# A minibinder against a TrkA family potassium uptake protein

The target was a TrkA family potassium uptake protein from a Chloroflexota bacterium.

Target sequence: MRVVIAGHDRLGIVMANILSESGHEVLIVEAEGRRLRSFPGHLVARPNVDVLEAQPTLDETMIAMDIRGADMFIAALRTPAENGLAALKAKLTYGVENVVAVVTNEALGKIYERFGIHAVNPYTLALSNLRDALGIDISDIGVLAAEQTIASVQNR

Starting binder sequence: PSAIERRLAILRARLRVLVEEAEATGNQQIKDLVPEVRREIRRNKRALPRARARRAAGLPPTILD

Predicted complex (target, then binder):
Amino acid sequence: MRVVIAGHDRLGIVMANILSESGHEVLIVEAEGRRLRSFPGHLVARPNVDVLEAQPTLDETMIAMDIRGADMFIAALRTPAENGLAALKAKLTYGVENVVAVVTNEALGKIYERFGIHAVNPYTLALSNLRDALGIDISDIGVLAAEQTIASVQNR
Amino acid sequence: PSAIERRLAILRARLRVLVEEAEATGNQQIKDLVPEVRREIRRNKRALPRARARRAAGLPPTILD
């Protein structure tokens, strides 16, 4: 599978590591060269990982990344508007079958799902991973409070 | 309908949903996405006359068509 990851959000870095370790081809796209340095050196050294320093929302960048040949596009940009534009272009303009967008807002995530874009909230994912990694039952008050906080903000 | 025309129909339908949700919730992240979707609509609208002329001339579609 060929995967394009746009941006340097922590979830994007985690996904790049998981997918490349599983043998998938990964292209990391980031506009600022110094932010590419935040990726672990062993990750970017893998033969199935490539890096493109360019603005992922531009059509020139999407052509250069061969976006039509991508099986998956993961939008992990820090600015929600840029993230939304990149995800929308990948899905609607270039027809990538599997488009994922990292969000921290449930209402925005619901809108992406209505557009056929998979919304991933890293707060929820992080709590799930913490439970699995530590072997603790985080369905206690802390997890319920976090879930209620997320739902309360997005239901406003 | 061409690929561009299909994308425009989808984008316009999605824009209506986005605007309605922005008005109903006041959510700033949804509000900020509205102009980006409008920009993508304008981009496809500008490409449409060229794509129609290419089809009429028997030329293959471009990467955006």
């Amino acid at each position: 599978m060929r995967v394009v990851i746009a941006g340097h959000d922590r979830l994007g870095i985690v996904m790049a590591n998981i997918l490349s370790e599983s043998g998938h081809e990964v292209l990391i796209v980031e506009a600022e060269g110094r932010r590419l340095r935040s990726f672990p050196g062993h990750l970017v050294a893998r033969p199935n990982v490539d890096v493109l320093e360019a603005q992922p929302t531009l059509d020139e960048t999407m052509i250069a990344m061969d976006i039509r040949g991508a099986d998956m596009f993961i939008a992990a940009l820090r600015t929600p508007a840029e993230n939304g534009l990149a995800a929308l272009k990948a899905k609607l303009t270039y027809g990538v079958e599997n488009v994922v967008a990292v969000v921290t807002n449930e209402a925005l995530g619901k809108i992406y799902e209505r557009f056929g874009i998979h919304a991933v909230n890293p707060y929820t994912l992080a709590l799930s991973n913490l439970r699995d990694a530590l072997g603790i039952d985080i369905s206690d008050i802390g997890v319920l409070a976090a879930e209620q906080t997320i739902a309360s903000v997005q239901n406003r | 309908p061409s690929a561009i025309e299909r994308r425009l129909a989808i984008l316009r339908a999605r824009l209506r949903v986005l605007v309605e949700e922005a008005e109903a919730t006041g959510n700033q992240q949804i509000k900020d996405l509205v102009p980006e979707v409008r920009r993508e609509i304008r981009r496809n609208k500008r490409a449409l006359p060229r794509a129609r002329a290419r089809r009429a001339a028997g030329l293959p579609p471009t990467i955006l068509d």

Every binding effect and structure described here was predicted by computation rather than measured.

## The binder's loops and nearby helix positions

The N27H variant was predicted to bind more weakly than the starting design, which served as the reference, meaning the best design so far. The change put an imidazole ring in place of a small amide in the loop between the binder's helices. Neither design could be placed reliably on the target, so no contact explained the loss.

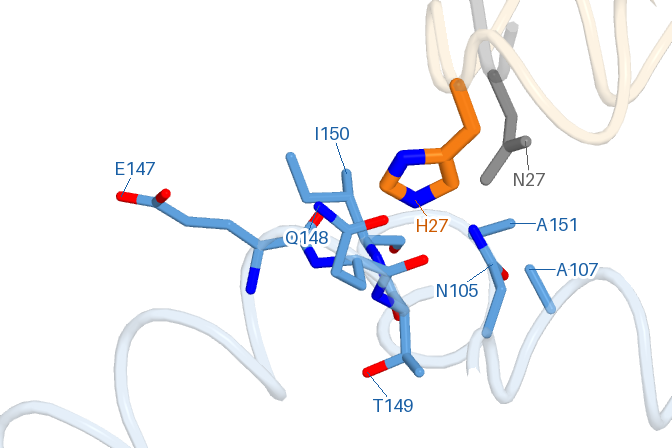
N27H near target N105, A107 and E147 to A151, with the old side chain gray, the new one orange and target residues blue. These views use one predicted model apiece and draw its polar contacts as dashes; only those that persist from model to model count as bonds in the text.

E21F versus the reference gave the predicted advantage to the reference. Trading a carboxylate on helix 1 for an aromatic ring added hydrophobic surface, but the binder's position remained uncertain.

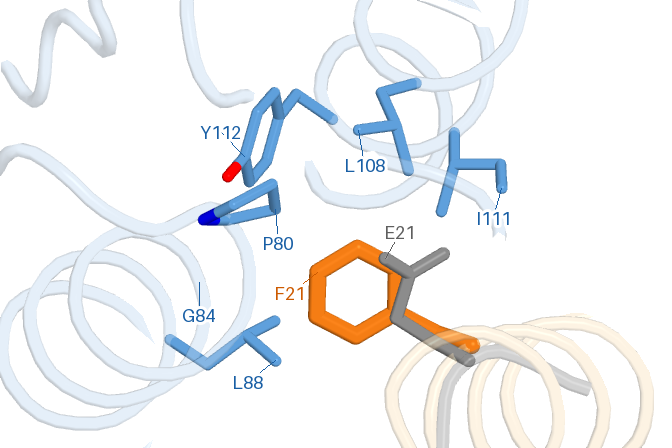
E21F with target P80, G84, L88, L108, I111 and Y112, the old binder laid onto the new pose.

With the binder change I63R, computed binding was diminished. A branched hydrocarbon in the C-terminal loop became a long, positively charged side chain, with no dependable binding mode before or after.

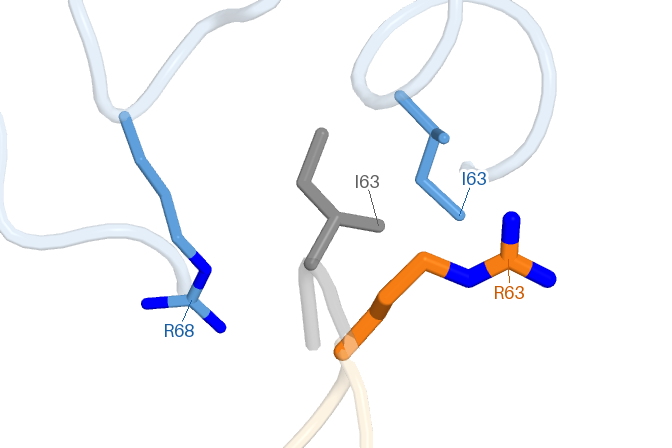
The binder's I63R beside the target's own I63 and R68.

Q29W was expected to weaken the complex, though with some doubt. A bulky indole replaced an amide near the start of helix 2, and the arrangement of the two proteins stayed too uncertain to suggest a cause.

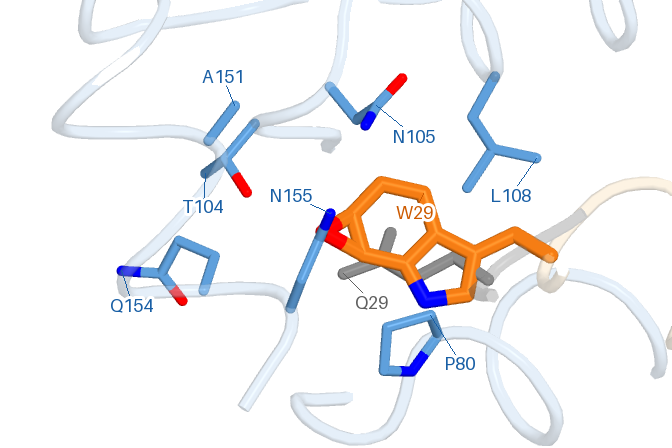
Q29W with target residues including P80, T104, N105 and L108.

Next to the reference, the L64R variant bound worse in the prediction. This change also traded a hydrophobic loop residue for arginine without settling the binder on the target. The starting design remained the reference.

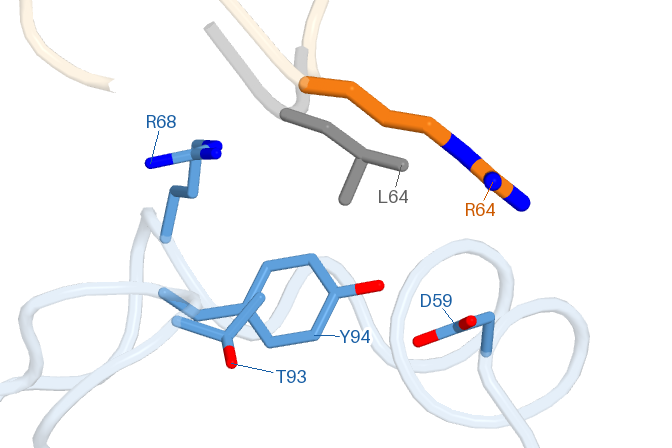
L64R with target D59, R68, T93 and Y94.

## Along the binder's two helices

The R14I variant was predicted to bind far more strongly than the reference. With arginine at this helix 1 position, the binder had lacked a well-defined placement. With isoleucine it gained one, in which I14 lay against target F115.

Arginine is costly to bury without a countercharge, whereas isoleucine readily gives up water to meet an aromatic ring. The change probably allowed this face of the helix to sit on a hydrophobic part of the target. R14I was carried forward, and this variant became the reference.

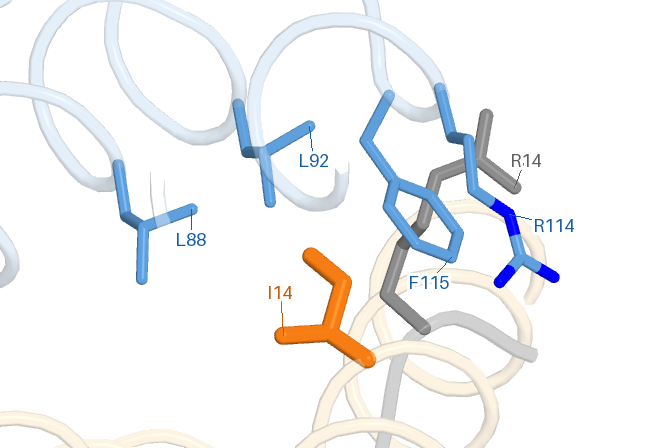
R14I with target L88, L92, R114 and F115.

N44T versus the new reference gave a large predicted advantage to the reference. Binder N44, on helix 2, had made no persistent contact with the target, yet with threonine the binder no longer docked convincingly. No direct contact accounted for this. One possibility is that threonine, which branches close to the backbone, disturbed the helix or its packing within the binder.

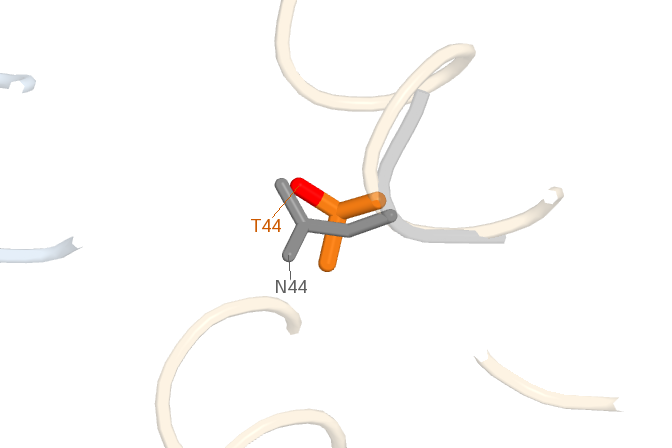
N44T, with the variant laid onto the earlier design's pose and no target residue close enough to draw.

With L33W, modelled binding was greatly diminished. Binder L33, on helix 2, had rested against target A81, G84 and Y112, while the tryptophan variant had no reliable placement. Alanine and glycine let a neighbouring helix approach closely, so a space that suited leucine may have been too shallow for an indole.

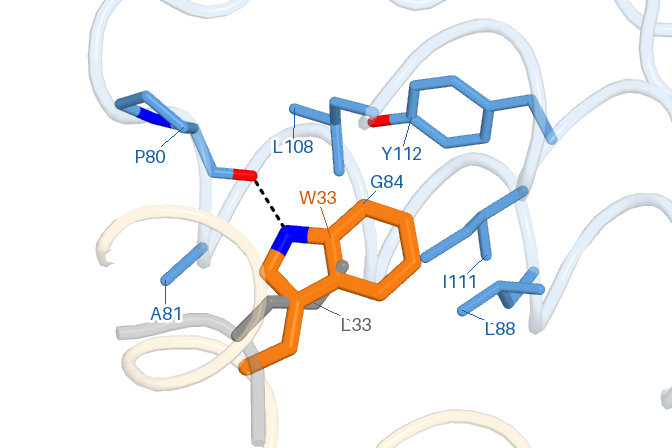
L33W among target residues including A81, G84, L88 and Y112.

R43K was expected to weaken the complex substantially. On helix 2, either side chain formed a salt bridge with target D59 and lay near the like charge of target K89. The variant even gained a salt bridge between binder E40 and target K89, so the contacts did not explain the loss. Arginine spreads its charge over a flat group with more hydrogen-bond donors than lysine offers, which may have mattered here.

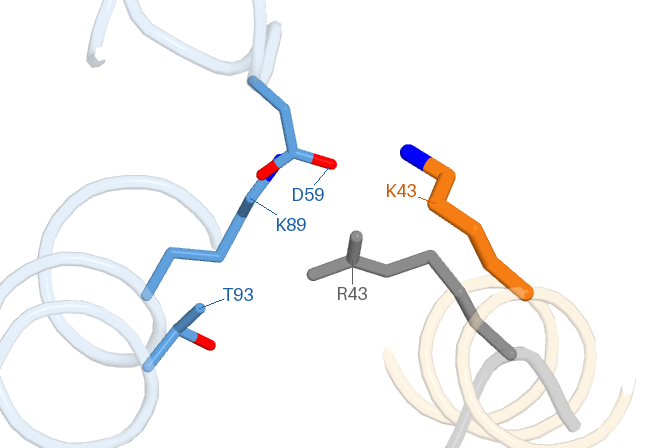
R43K with target D59, K89 and T93.

Compared with the reference, the L11I variant was computed to bind far worse. Binder L11, on helix 1, had packed against target L92, and with its isomer the binding mode became uncertain. Since the two residues are about equally hydrophobic, shape was the likelier cause: isoleucine branches one carbon nearer the backbone and has fewer comfortable orientations in a helix.

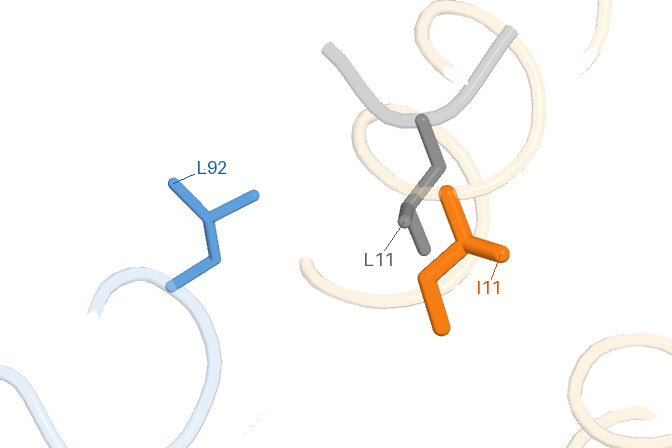
L11I beside target L92.

## Around target L85 and K89

The E40I variant was predicted to show much weaker binding than the reference. Binder E40, on helix 2, had lain against target L85 and K89, and isoleucine left the binder without a settled position. A hydrocarbon might have suited the leucine, but it offered nothing to the charged tip of the lysine. Loss of the acid, added branching, or both could have been responsible.

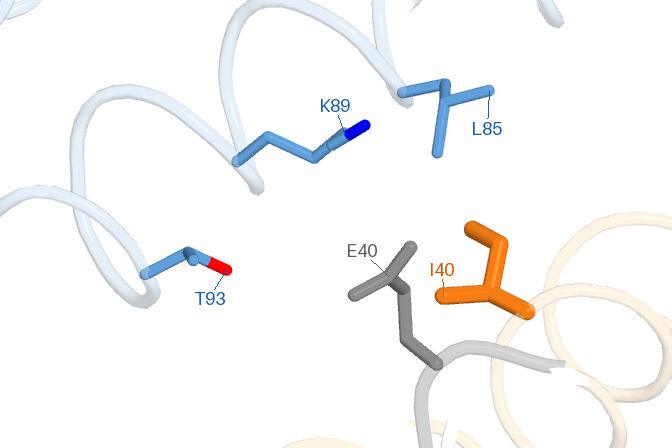
E40I with target L85, K89 and T93.

E40D versus the reference gave a large predicted advantage to the variant. Aspartate, one methylene shorter, kept the packing against target L85 and K89 and formed a salt bridge with K89, although it also sat near the like charge of target D59. The binder shifted on the target. Its R7 left target L92 to lie against D59 and form a salt bridge with it, and its I14 gained contact with target L88. Meanwhile binder L11 lost its packing with target L92, and binder A13 parted from target F115.

The shorter acid seemed to favor a better overall fit, with binder R7 perhaps offsetting the repulsion between the acids. The bridge to target K89 was unlikely to be the whole explanation, since the R43K variant had gained a similar one and fared badly. E40D was kept, so the reference now carried R14I and E40D.

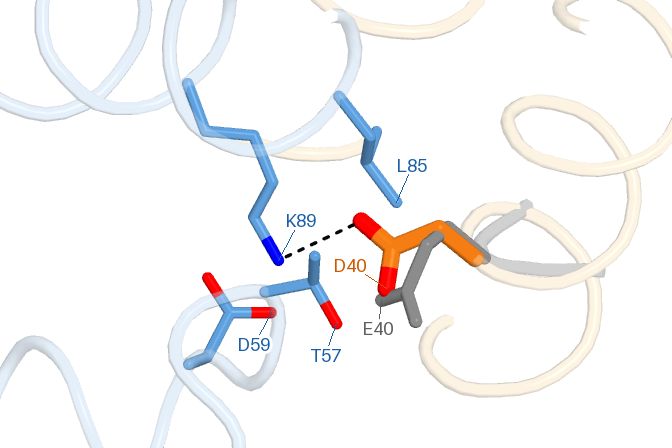
E40D with target T57, D59, L85 and K89, the old binder laid onto the new pose.

With L11Y, predicted binding fell below that of this new reference. Binder L11 now only grazed target L85 and K89, whereas tyrosine reached target D59, K89 and T93 and made a hydrogen bond to D59. Elsewhere, binder Q29 gained contact with target L108, and binder I63 with target A64. However, binder L18 came away from target I111, and binder I30 from target A107 and L108.

The larger ring may have gained its local contacts at the expense of more valuable hydrophobic packing farther along the interface. Leucine was retained.

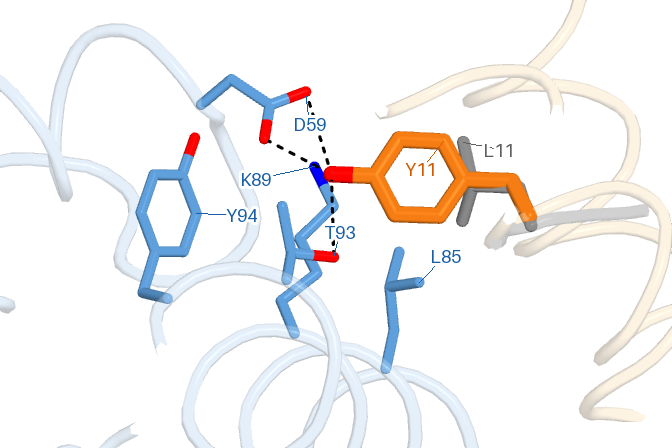
L11Y with target D59, L85, K89, T93 and Y94.

## The loops and the far end of helix 2

N27D was expected to leave the strength of the complex about unchanged. In the binder's connecting loop, asparagine and aspartate each made a hydrogen bond to target N105 and rested against target A107. They are alike in shape and both can accept a hydrogen bond, which probably mattered more here than charge. The change was not carried forward.

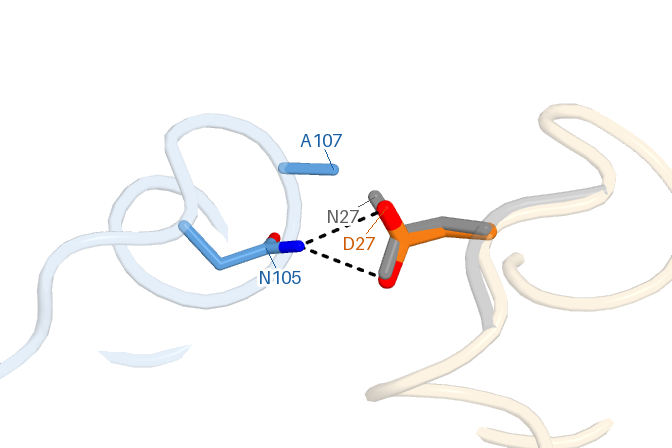
N27D with target N105 and A107.

Next to the reference, the I63A variant was modelled to bind about equally well. The binder's I63 had only brushed the target's I63, while the alanine packed against that residue, as did the neighbouring binder L64. The smaller side chain may have let the loop approach more closely, but with no evident net benefit, and the reference stood.

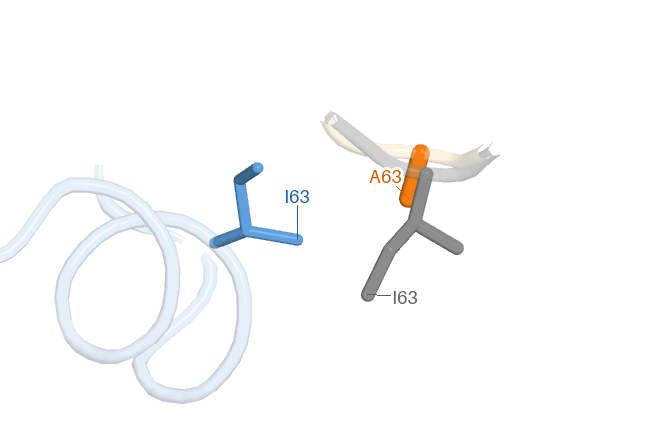
The binder's I63A beside the target's I63.

The A53R variant was predicted to bind on par with the reference. Neither alanine nor arginine at this helix 2 position made a lasting contact with the target, so the added charge presumably had little to act on. The change was not kept.

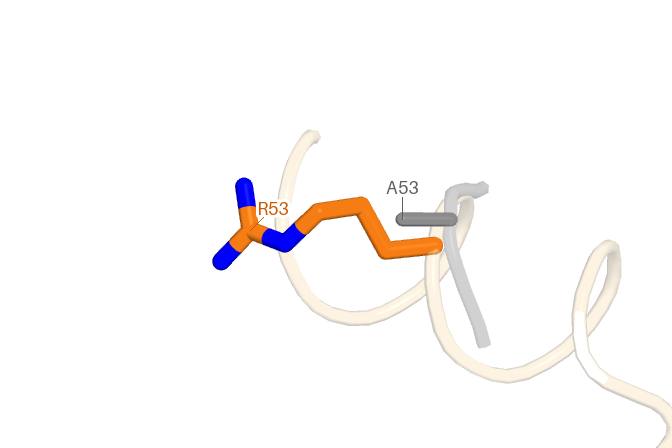
A53R, with no target residue near enough to be drawn.

## Opposite target A81 and E82

E36H versus the reference was a tie in predicted binding. Binder E36, on helix 2, had packed against target A81 and L85, close to the like charge of target E82. Histidine removed that pairing of acids and kept the contact with A81, but both it and binder D40 lost their packing against target L85. Relief of repulsion and loss of packing may have cancelled, and the reference stayed as it was.

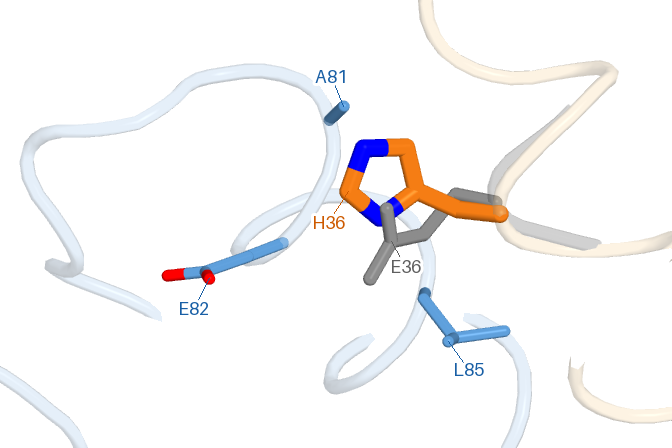
E36H with target A81, E82 and L85.

With E36Y, computed binding was preserved. Tyrosine lay against target A81 and E82, giving up glutamate's contact with target L85 along with its negative charge. The same trade might have applied, or the position may simply have contributed little, since an acid, an imidazole and a phenol all served about equally. This change was not adopted either.

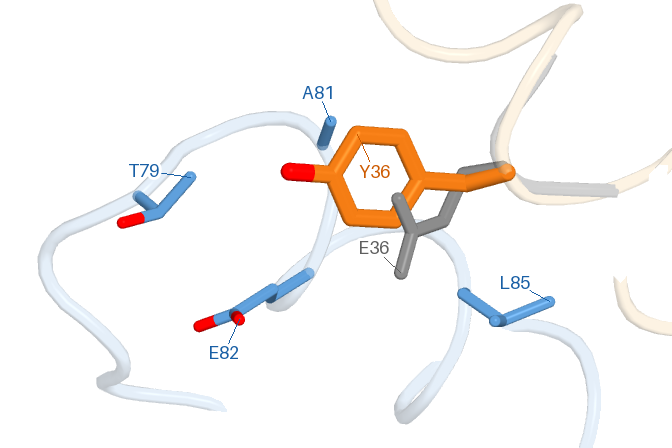
E36Y with target T79, A81, E82 and L85.

## The whole interface

The best design overall carried R14I and E40D. It was predicted to bind far better than the starting design, and its modelled interface was well defined.

Final binder sequence: PSAIERRLAILRAILRVLVEEAEATGNQQIKDLVPEVRRDIRRNKRALPRARARRAAGLPPTILD

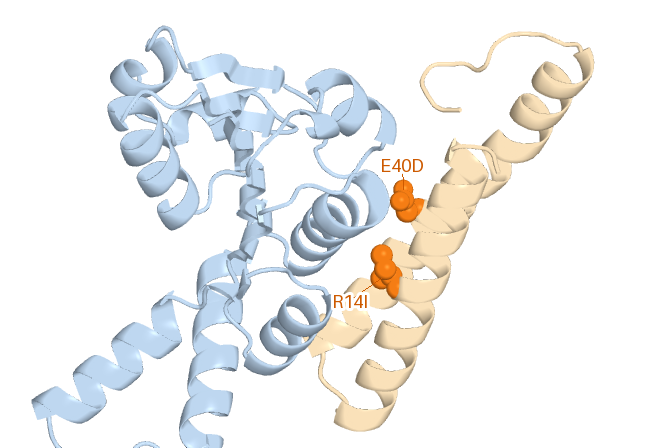
The final complex, with the target pale blue, the binder pale orange and the side chains changed by R14I and E40D as orange spheres.

The predictions favored a binder that covered the target's hydrophobic helical surface with medium-sized aliphatic side chains. On helix 1 of the final design, I10 met target L92, I14 met target L88 and L92, V17 covered target F115, and L18 touched target I111. On helix 2, I30 lay against target A107, L108 and I111, and L33 against target A81, G84 and L85. The clearest evidence came from binder position 14, where isoleucine far outperformed arginine, and position 33, where leucine far outperformed tryptophan. The roles of the others were inferred from contacts alone.

Around target D59 and K89, the predictions favored complementary charges of a particular length and shape. Binder position 40 did best with a short acid paired with K89, while binder R7 formed a salt bridge and binder N44 a hydrogen bond with D59. Arginine was preferred to lysine at binder position 43, although that comparison preceded the shift in pose, and R43 ended up against target L58. Toward the other end of the interface, binder E21 paired with target R114, and binder N27 made a hydrogen bond to target N105 that aspartate could also supply.

Binder positions 27, 36, 53 and 63 tolerated the changes tried on the final design, without predicted gain. The predictions argued against arginine at position 14, a bulky ring at 33, tyrosine at 11, and the β-branched replacements tried at 11, 40 and 44. They favored close-fitting hydrophobic side chains flanked by well-placed charges, and neither extra contacts nor chemical similarity guaranteed that a change would preserve that fit.